# A helical minibinder against bacteriohemerythrin

The starting design was a 68-residue minibinder that laid its first and third helices against a bacteriohemerythrin from Bacillota. The structures and binding effects described here all came from prediction, not from measurement.

Target sequence: MIKWKDDYKVGIYEIDNQHRRLFEIAEDTYNLLKNEFILDKYDKIIELISELKDYAKYHFKSEEEYMEKIGYKRLLSHKVEHKDFIEKIDSIDIFKIDQNQEAYVTELLDFIVNWISNHILEKDKKIISE

Starting binder: SREAERILSELDDLLEELRQAVRRGDTRRASSTFNRIISKLMAYIKKNPTREARRIAELLFEELRKIL

Here is the predicted structure of the unmutated complex.
Amino acid sequence: MIKWKDDYKVGIYEIDNQHRRLFEIAEDTYNLLKNEFILDKYDKIIELISELKDYAKYHFKSEEEYMEKIGYKRLLSHKVEHKDFIEKIDSIDIFKIDQNQEAYVTELLDFIVNWISNHILEKDKKIISE
Amino acid sequence: SREAERILSELDDLLEELRQAVRRGDTRRASSTFNRIISKLMAYIKKNPTREARRIAELLFEELRKIL
Repeated sequence: MIKWKDDYKVGIYEIDNQHRRLFEIAEDTYNLLKNEFILDKYDKIIELISELKDYAKYHFKSEEEYMEKIGYKRLLSHKVEHKDFIEKIDSIDIFKIDQNQEAYVTELLDFIVNWISNHILEKDKKIISE
Repeated sequence: SREAERILSELDDLLEELRQAVRRGDTRRASSTFNRIISKLMAYIKKNPTREARRIAELLFEELRKIL
């Protein structure tokens, strides 16, 4: 799974911290999922995925507020991308996750982390450079 | 989709042009830019009557409301 690295820094202190936190929550979830010595872990996995979804919503709002503050020209494009992603992750019923769905949880985490990584590298880094 | 990316790029450009016209009090340019935004959105919706197009329209009108 993709991990946080300094290449993801966009140069905005609060946004960079939030990006790093997103990767941390995803990694904590993945590490718990892979822990063979914890048998009743899926309630905690559901909590962590819910936290990841909520933090993504919080982060997008922070990012959009910053873009409005500086008059960023591609604000509409960013908002549409954020809303499309939020709608997709909100459509997933995480409360149906159980021990028989490890592959599904892995695919969901990979989807979220890959989307976030791509969004940072393709879109967020341009906020500073214009 | 690629078509959605193109319309969003065009709308971003037009929104910036509109912001600048409004800041400068250039009412003639603001009006013509606004009309171009609406024309592009309506053409896109007519060609793409999708939930995605409605989402673009909703967010676009939110941005227009802040500028005007």

On binder helix 1, Leu8, Leu11 and Leu15 gathered around the target's Leu76, while Asp12, Asp13 and Glu16 met the stretch from Lys73 to Ser77. Helix 3 laid Ile56, Leu59 and Leu60 across the target's Leu76, Lys79 and Val80. At either end of this patch, Arg51 and Arg55 formed salt bridges with the target's Asp84 or Glu87, and Glu63 and Lys66 with its Lys79 and Glu68, respectively.

Throughout, residues numbered 68 or higher are the target's, and lower numbers are the binder's. Each variant was built from, and compared with, the best design so far, called the baseline.

## Helix 2 and the Lys73 loop

Met42Phe/Lys46Arg replaced two helix 2 residues that had no persistent contact with the target. The bottom line was that predicted binding was essentially unaffected, and the baseline stood. Neither new side chain engaged the target, which probably explained the indifference.

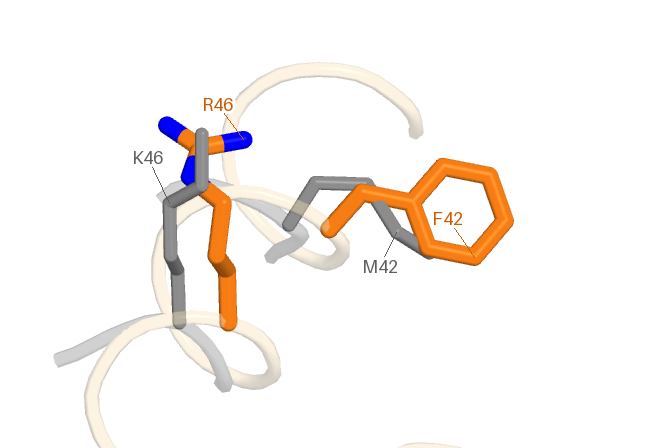
Met42Phe/Lys46Arg, with old side chains in gray and new ones in orange; target residues, blue in the close-ups, were too distant to be drawn here. These views use one predicted model apiece and draw its polar contacts as dashes; the text goes by what most predictions agree on, which may be fewer bonds.

Asp13Asn/Glu16Phe replaced two acidic residues that lay against the target's Lys73, Asp13 forming a salt bridge with it. Predicted affinity showed an improvement over the baseline, and both replacements were carried forward. Asn13 hydrogen-bonded to Lys73, and Phe16 rested against it. A lysine offers a hydrocarbon stem as well as a charge, so an aromatic neighbor may have been worth more than an exposed ion pair. The separate contributions were not resolved.

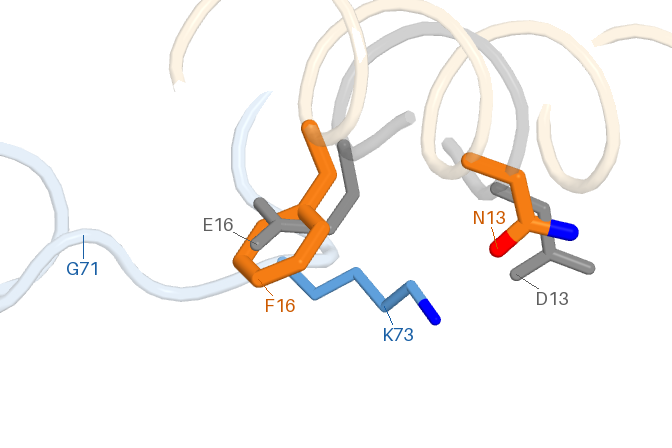
Asp13Asn/Glu16Phe beside the target's Gly71 and Lys73.

## Around Leu76 and Ser77

Leu11Tyr/Leu59Gln changed one leucine that touched Leu76 and another that touched Lys79 and Val80. When it came to this pair, modelled binding got much worse. Tyr11 still met Leu76, and Gln59 reached Leu76, Lys79 and Val80, but Ile56 lost Val80, Leu60 lost Leu76 and Arg55 lost Lys83. The hydrophobic patch appeared to have loosened, although neither replacement could be blamed alone.

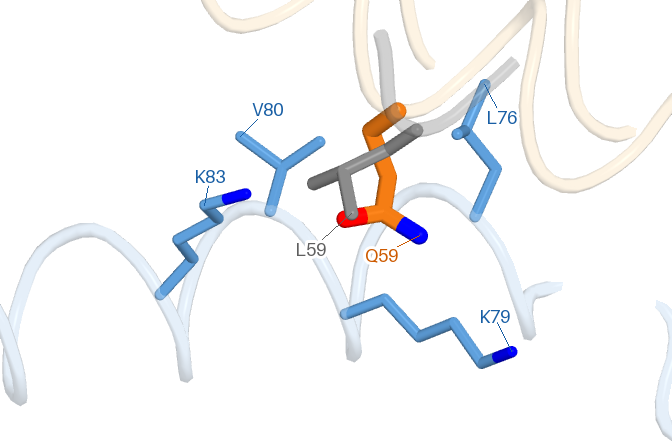
Leu59Gln with the target's Leu76, Lys79, Val80 and Lys83.

Asp12Lys reversed the charge of a residue that lay against Lys73 and Arg74 and hydrogen-bonded to the backbone of Leu76 and Ser77, as well as to the Ser77 side chain. Predicted affinity was greatly diminished versus the baseline. Lys12 found no lasting partner, and the binder adopted a different pose. A carboxylate can accept hydrogen bonds from exposed backbone amides, whereas lysine cannot and was probably also repelled by the basic loop.

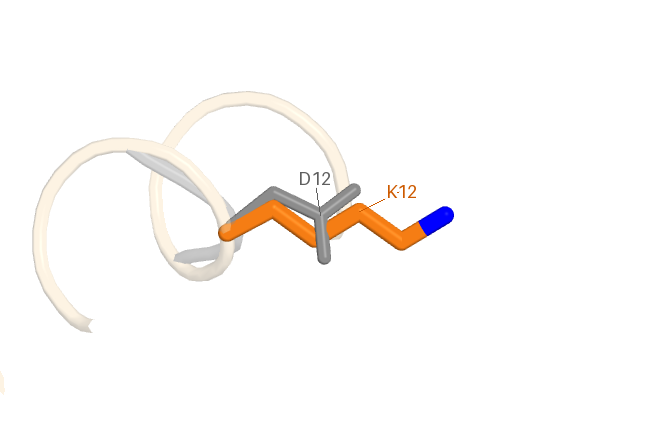
Asp12Lys, with the old binder laid onto the new pose and no target residue near enough to be drawn.

Leu8Asp put an acid in place of a side chain that covered Leu76 and Val80. The bottom line was far poorer predicted binding. Asp8 touched only Ser77, and although Asp12 gained contact with Leu76, Leu60 lost it. The likely cost lay in uncovering nonpolar surface and bringing a charge to its edge.

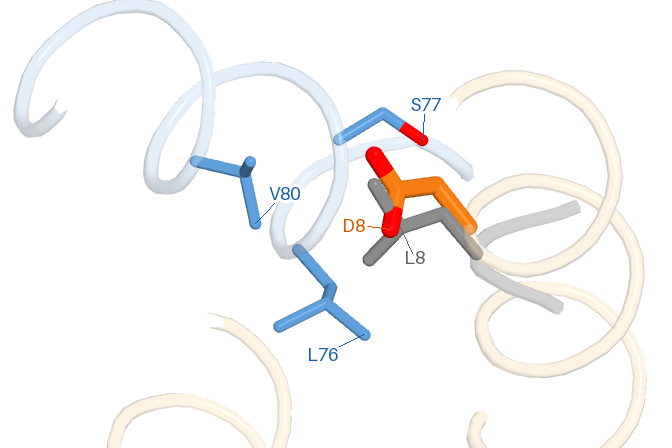
Leu8Asp with the target's Leu76, Ser77 and Val80.

Leu60Ile exchanged a residue resting on Leu76 for its isomer. The prediction marked a decline from the baseline. Ile60 still touched Leu76, while Arg55 shifted its packing from Asp84 to Glu87. These contacts did not clearly explain the loss, though branching nearer the backbone may have fitted less well.

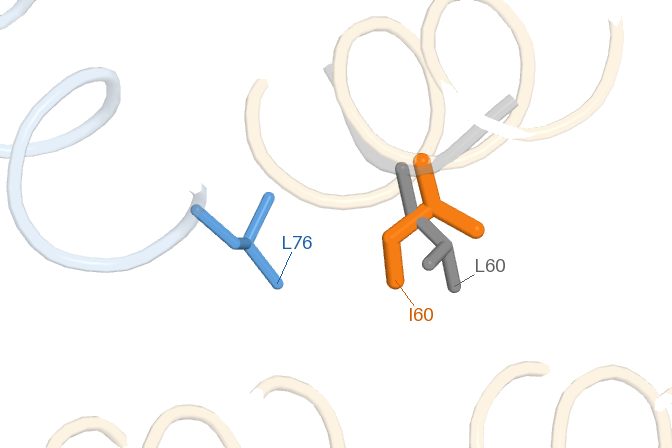
Leu60Ile against the target's Leu76.

Asn13Gly/Glu63Phe removed the side chain that hydrogen-bonded to Lys73, together with a glutamate that touched Leu75 and formed a salt bridge with Lys79, albeit near the like-charged Glu68. For this variant, computed binding got much worse. Gly13 only grazed Lys73, while Phe63 lay against Leu75 and Leu76, and Leu60 lost its hold on Leu76. The lost polar bonds, the disturbed packing and glycine's low helix propensity could each have contributed.

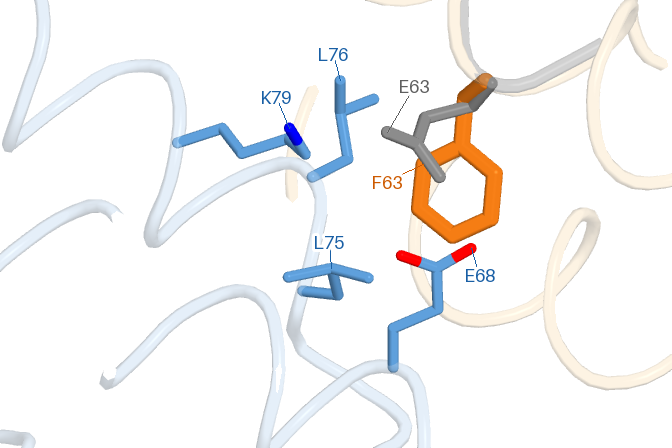
Glu63Phe among the target's Glu68, Leu75, Leu76 and Lys79.

Asp12Glu/Arg55Glu lengthened the acid bonded to Leu76 and Ser77, and reversed the charge of an arginine that touched Lys83 and bridged to Asp84 and Glu87. Predicted affinity fell far below that of the baseline. Glu12 kept the Ser77 bonds and formed a salt bridge with Arg74, but lost the Leu76 backbone bond. Glu55 faced Asp84 and Glu87 with a like charge. Ile56 and Leu60 lost their target contacts, though Glu58 paired with Lys83. Repulsion at position 55 was a plausible cause, but was not isolated.

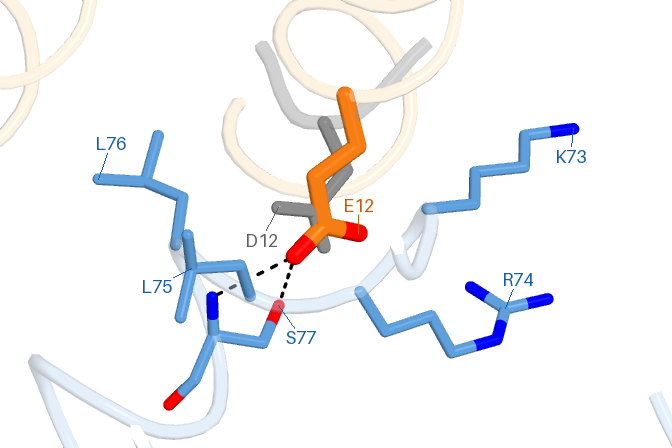
Asp12Glu beside the target's stretch from Lys73 to Ser77.

Leu15Phe enlarged another of the residues touching Leu76. The bottom line was poorer modelled binding. Phe15 kept that contact, and new ones appeared, including Arg19 with Leu75 and Leu59 with Lys83. However, Leu11 lost Leu76, and Arg55 no longer lay against Lys83 and Asp84. The ring probably crowded a cluster that leucine already filled well.

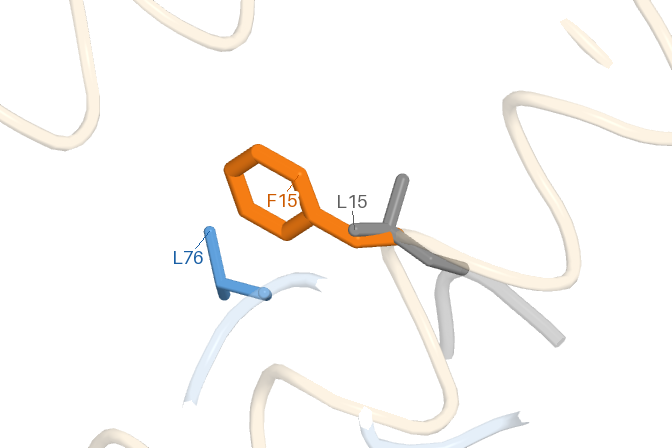
Leu15Phe against the target's Leu76.

## Helix 3 and the surface from Val80 to Lys88

Arg55Ile replaced the arginine that lay against Lys83 and Asp84 and formed salt bridges with Asp84 and Glu87. Predicted affinity registered an improvement, and this variant became the baseline. Ile55 touched Val80, Lys83, Asp84 and Glu87. Meanwhile, Arg51 gained a bridge to Asp84, though it also neared Lys88, and Arg54 gained one to Glu87. Glu63 no longer lay snugly against Lys79. Isoleucine seemed to extend the hydrophobic patch while neighboring arginines took over the charge pairing.

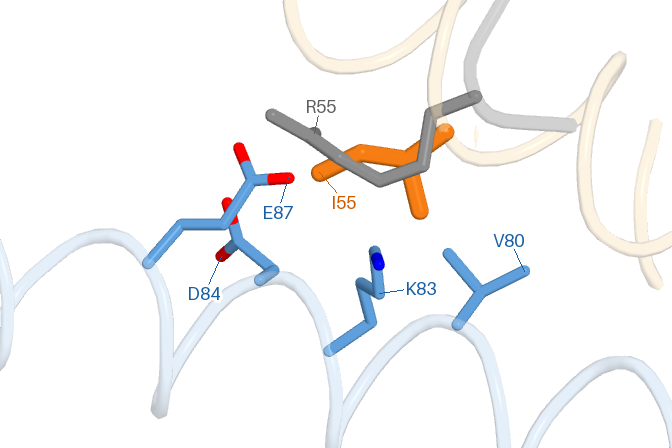
Arg55Ile with the target's Val80, Lys83, Asp84 and Glu87.

Asn13His/Arg51Lys altered the asparagine bonded to Lys73 and the arginine that bridged to Asp84 and Glu87 near Lys88. When it came to these replacements, predicted binding got worse. His13 did not stay in contact with the target, and Lys51 paired with Glu87 alone. Arginine's broad guanidinium group can span neighboring acids more readily than lysine's amine, but the loss could have arisen at either position.

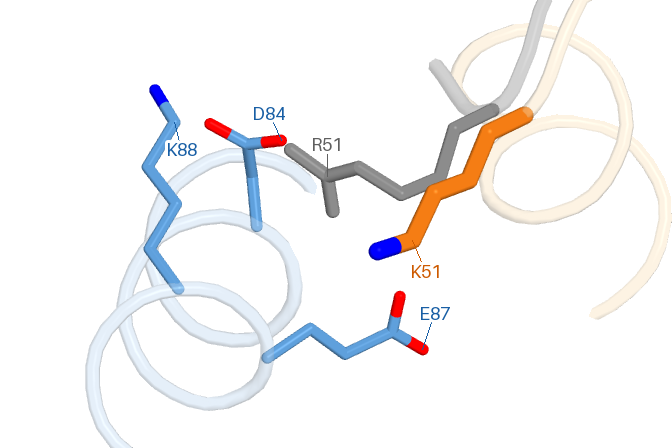
Arg51Lys near the target's Asp84, Glu87 and Lys88.

Leu60Tyr placed a large aromatic residue where leucine had touched Leu76. Computed affinity was diminished versus the baseline. Tyr60 reached Leu76 and Val80 and hydrogen-bonded to the Ser77 backbone. Yet Leu8 and Leu11 lost Leu76, and Asp12 lost its bond to that residue's backbone. Tyrosine apparently won its contacts at the expense of helix 1. Together with the isoleucine variant, this suggested a position sensitive to shape.

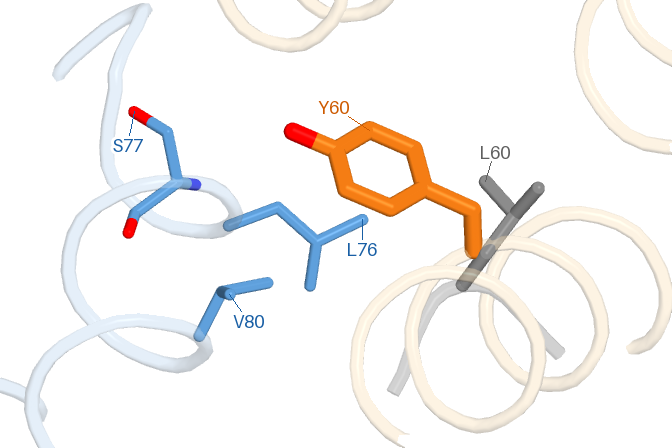
Leu60Tyr with the target's Leu76, Ser77 and Val80.

Leu59Glu introduced a charge where leucine now touched Lys79, Val80 and Lys83. The bottom line was that predicted binding was about the same, so Leu59 stayed. Glu59 kept contact with Lys79 and Val80 and formed a salt bridge with Lys83, as did Glu58. Ion pairing may have offset the reduced hydrophobicity. This tolerance hinted that Tyr11 had contributed to the earlier Leu11Tyr/Leu59Gln loss, although glutamine could not have formed such a bridge.

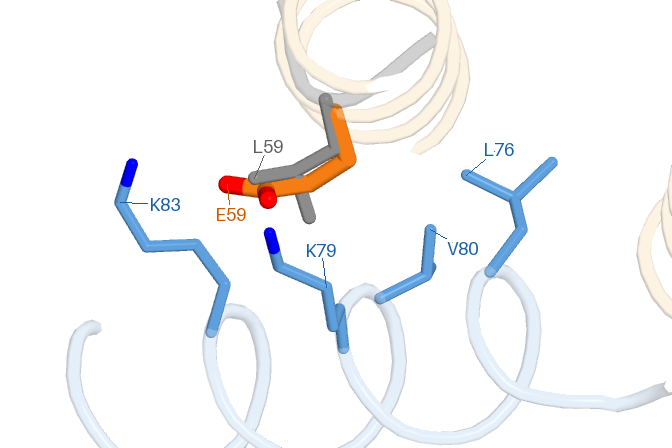
Leu59Glu with the target's Leu76, Lys79, Val80 and Lys83.

## Along helices 1 and 3

Ser9Leu/Asp12Glu changed a serine that only brushed Arg74 and Ser77, along with the aspartate bonded to Leu76 and Ser77. The prediction showed no real departure from the baseline, and neither replacement was kept. Leu9 lay against Arg74, and Glu12 touched Arg74 and Leu76 while keeping the Ser77 bonds. The Leu76 backbone bond was lost, as were the contacts of Leu11 with Leu76 and Asn13 with Lys73. Glutamate was thus tolerated, at least beside Leu9, which pointed toward Arg55Glu as the main liability in the earlier pairing.

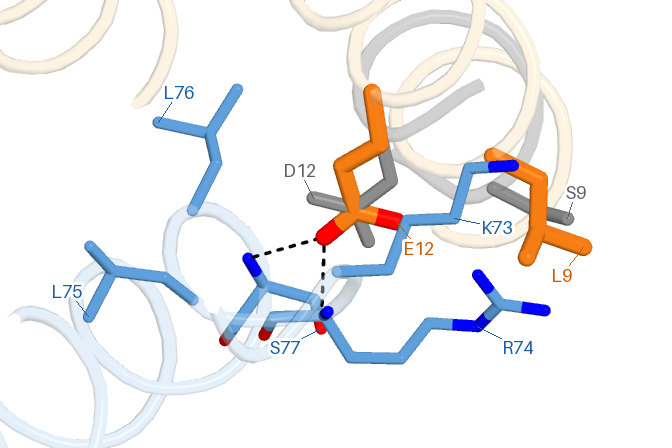
Ser9Leu/Asp12Glu beside the target's stretch from Lys73 to Ser77.

Ile55Phe enlarged the residue that touched Val80, Lys83, Asp84 and Glu87. With this replacement, modelled binding got worse. Phe55 kept the charged neighbors but lost Val80. The benefit of isoleucine therefore seemed to depend on a compact shape that reached the valine, rather than on hydrophobicity alone.

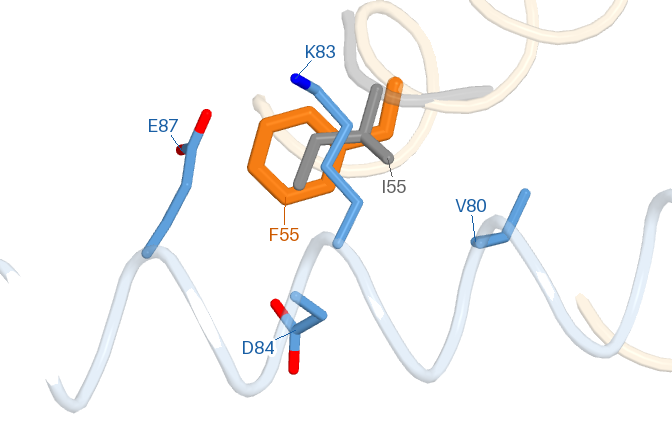
Ile55Phe with the target's Val80, Lys83, Asp84 and Glu87.

Ser9Gln/Asp12Ser again replaced the serine at the fringe of Arg74 and Ser77 and the aspartate bonded to Leu76 and Ser77. Predicted affinity was sharply diminished versus the baseline. Gln9 did not engage the target, and Ser12 merely skimmed Lys73 and Leu76, without the hydrogen bonds. Leu11 and Asn13 also lost their contacts. Although the replacements were not separated, the result fitted a need for a carboxylate at position 12.

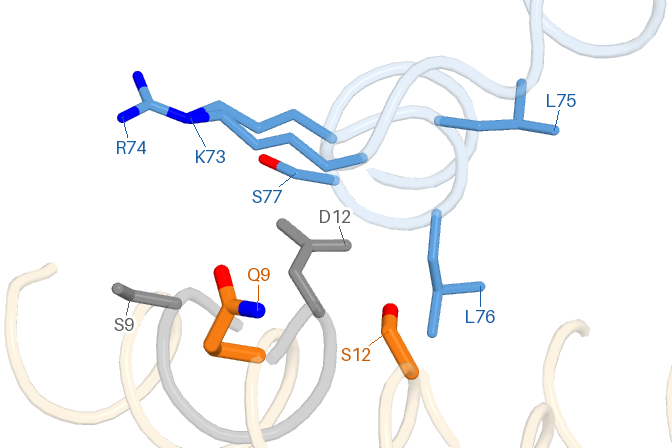
Ser9Gln/Asp12Ser beside the target's stretch from Lys73 to Ser77.

Lys46Arg/Glu62Gln changed a helix 2 lysine away from the interface and a helix 3 glutamate that only grazed Lys79. The bottom line was that predicted binding was practically unaffected, and the baseline was retained. Neither new residue held a contact with the target, as suited peripheral positions.

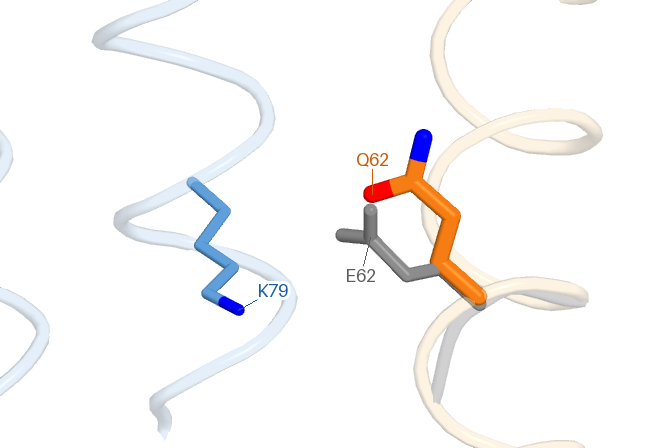
Glu62Gln near the target's Lys79.

## The complete interface

The best design overall carried Asp13Asn/Glu16Phe/Arg55Ile. It was predicted to bind far better than the starting design, and its interface was modelled with confidence.

Final binder: SREAERILSELDNLLFELRQAVRRGDTRRASSTFNRIISKLMAYIKKNPTREARIIAELLFEELRKIL

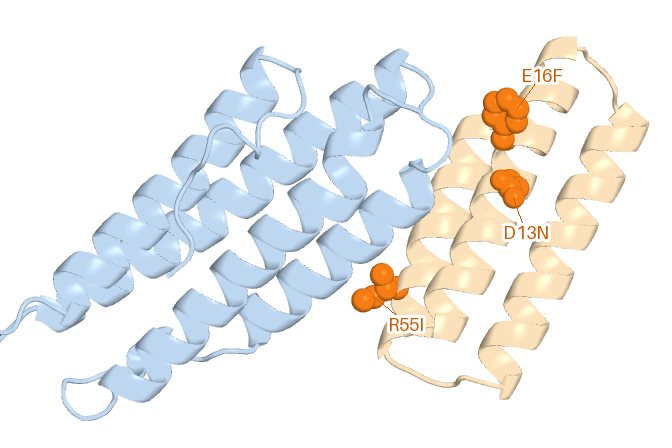
The final complex, with the target in pale blue, the binder in pale orange and the side chains that differed from the start as orange spheres.

## What the target asked of a binder

The predictions favored a close-fitting aliphatic cluster around the target's Leu76 and Val80, supplied by the binder's Leu8, Leu11, Leu15, Ile55, Ile56, Leu59 and Leu60. They also favored a carboxylate at position 12, hydrogen-bonded to Ser77 and the adjoining backbone. Aspartate served there, and glutamate was tolerated alongside Leu9.

At the edges, the favored design combined Asn13 and Phe16 against the target's Lys73, set Arg51 and Arg54 against the Asp84–Glu87 surface, and kept Glu63 paired with Lys79. Position 59 accepted either leucine or a glutamate paired with Lys83, while the replacements tried on helix 2 and at position 62 made little difference.

The predictions argued against aromatic bulk at positions 15, 55 and 60, isoleucine at 60, an acid at 8 and loss of the carboxylate at 12. Less directly, they also argued against an acid at 55. New contacts were a poor guide whenever they came at the cost of the existing fit around Leu76 and Val80.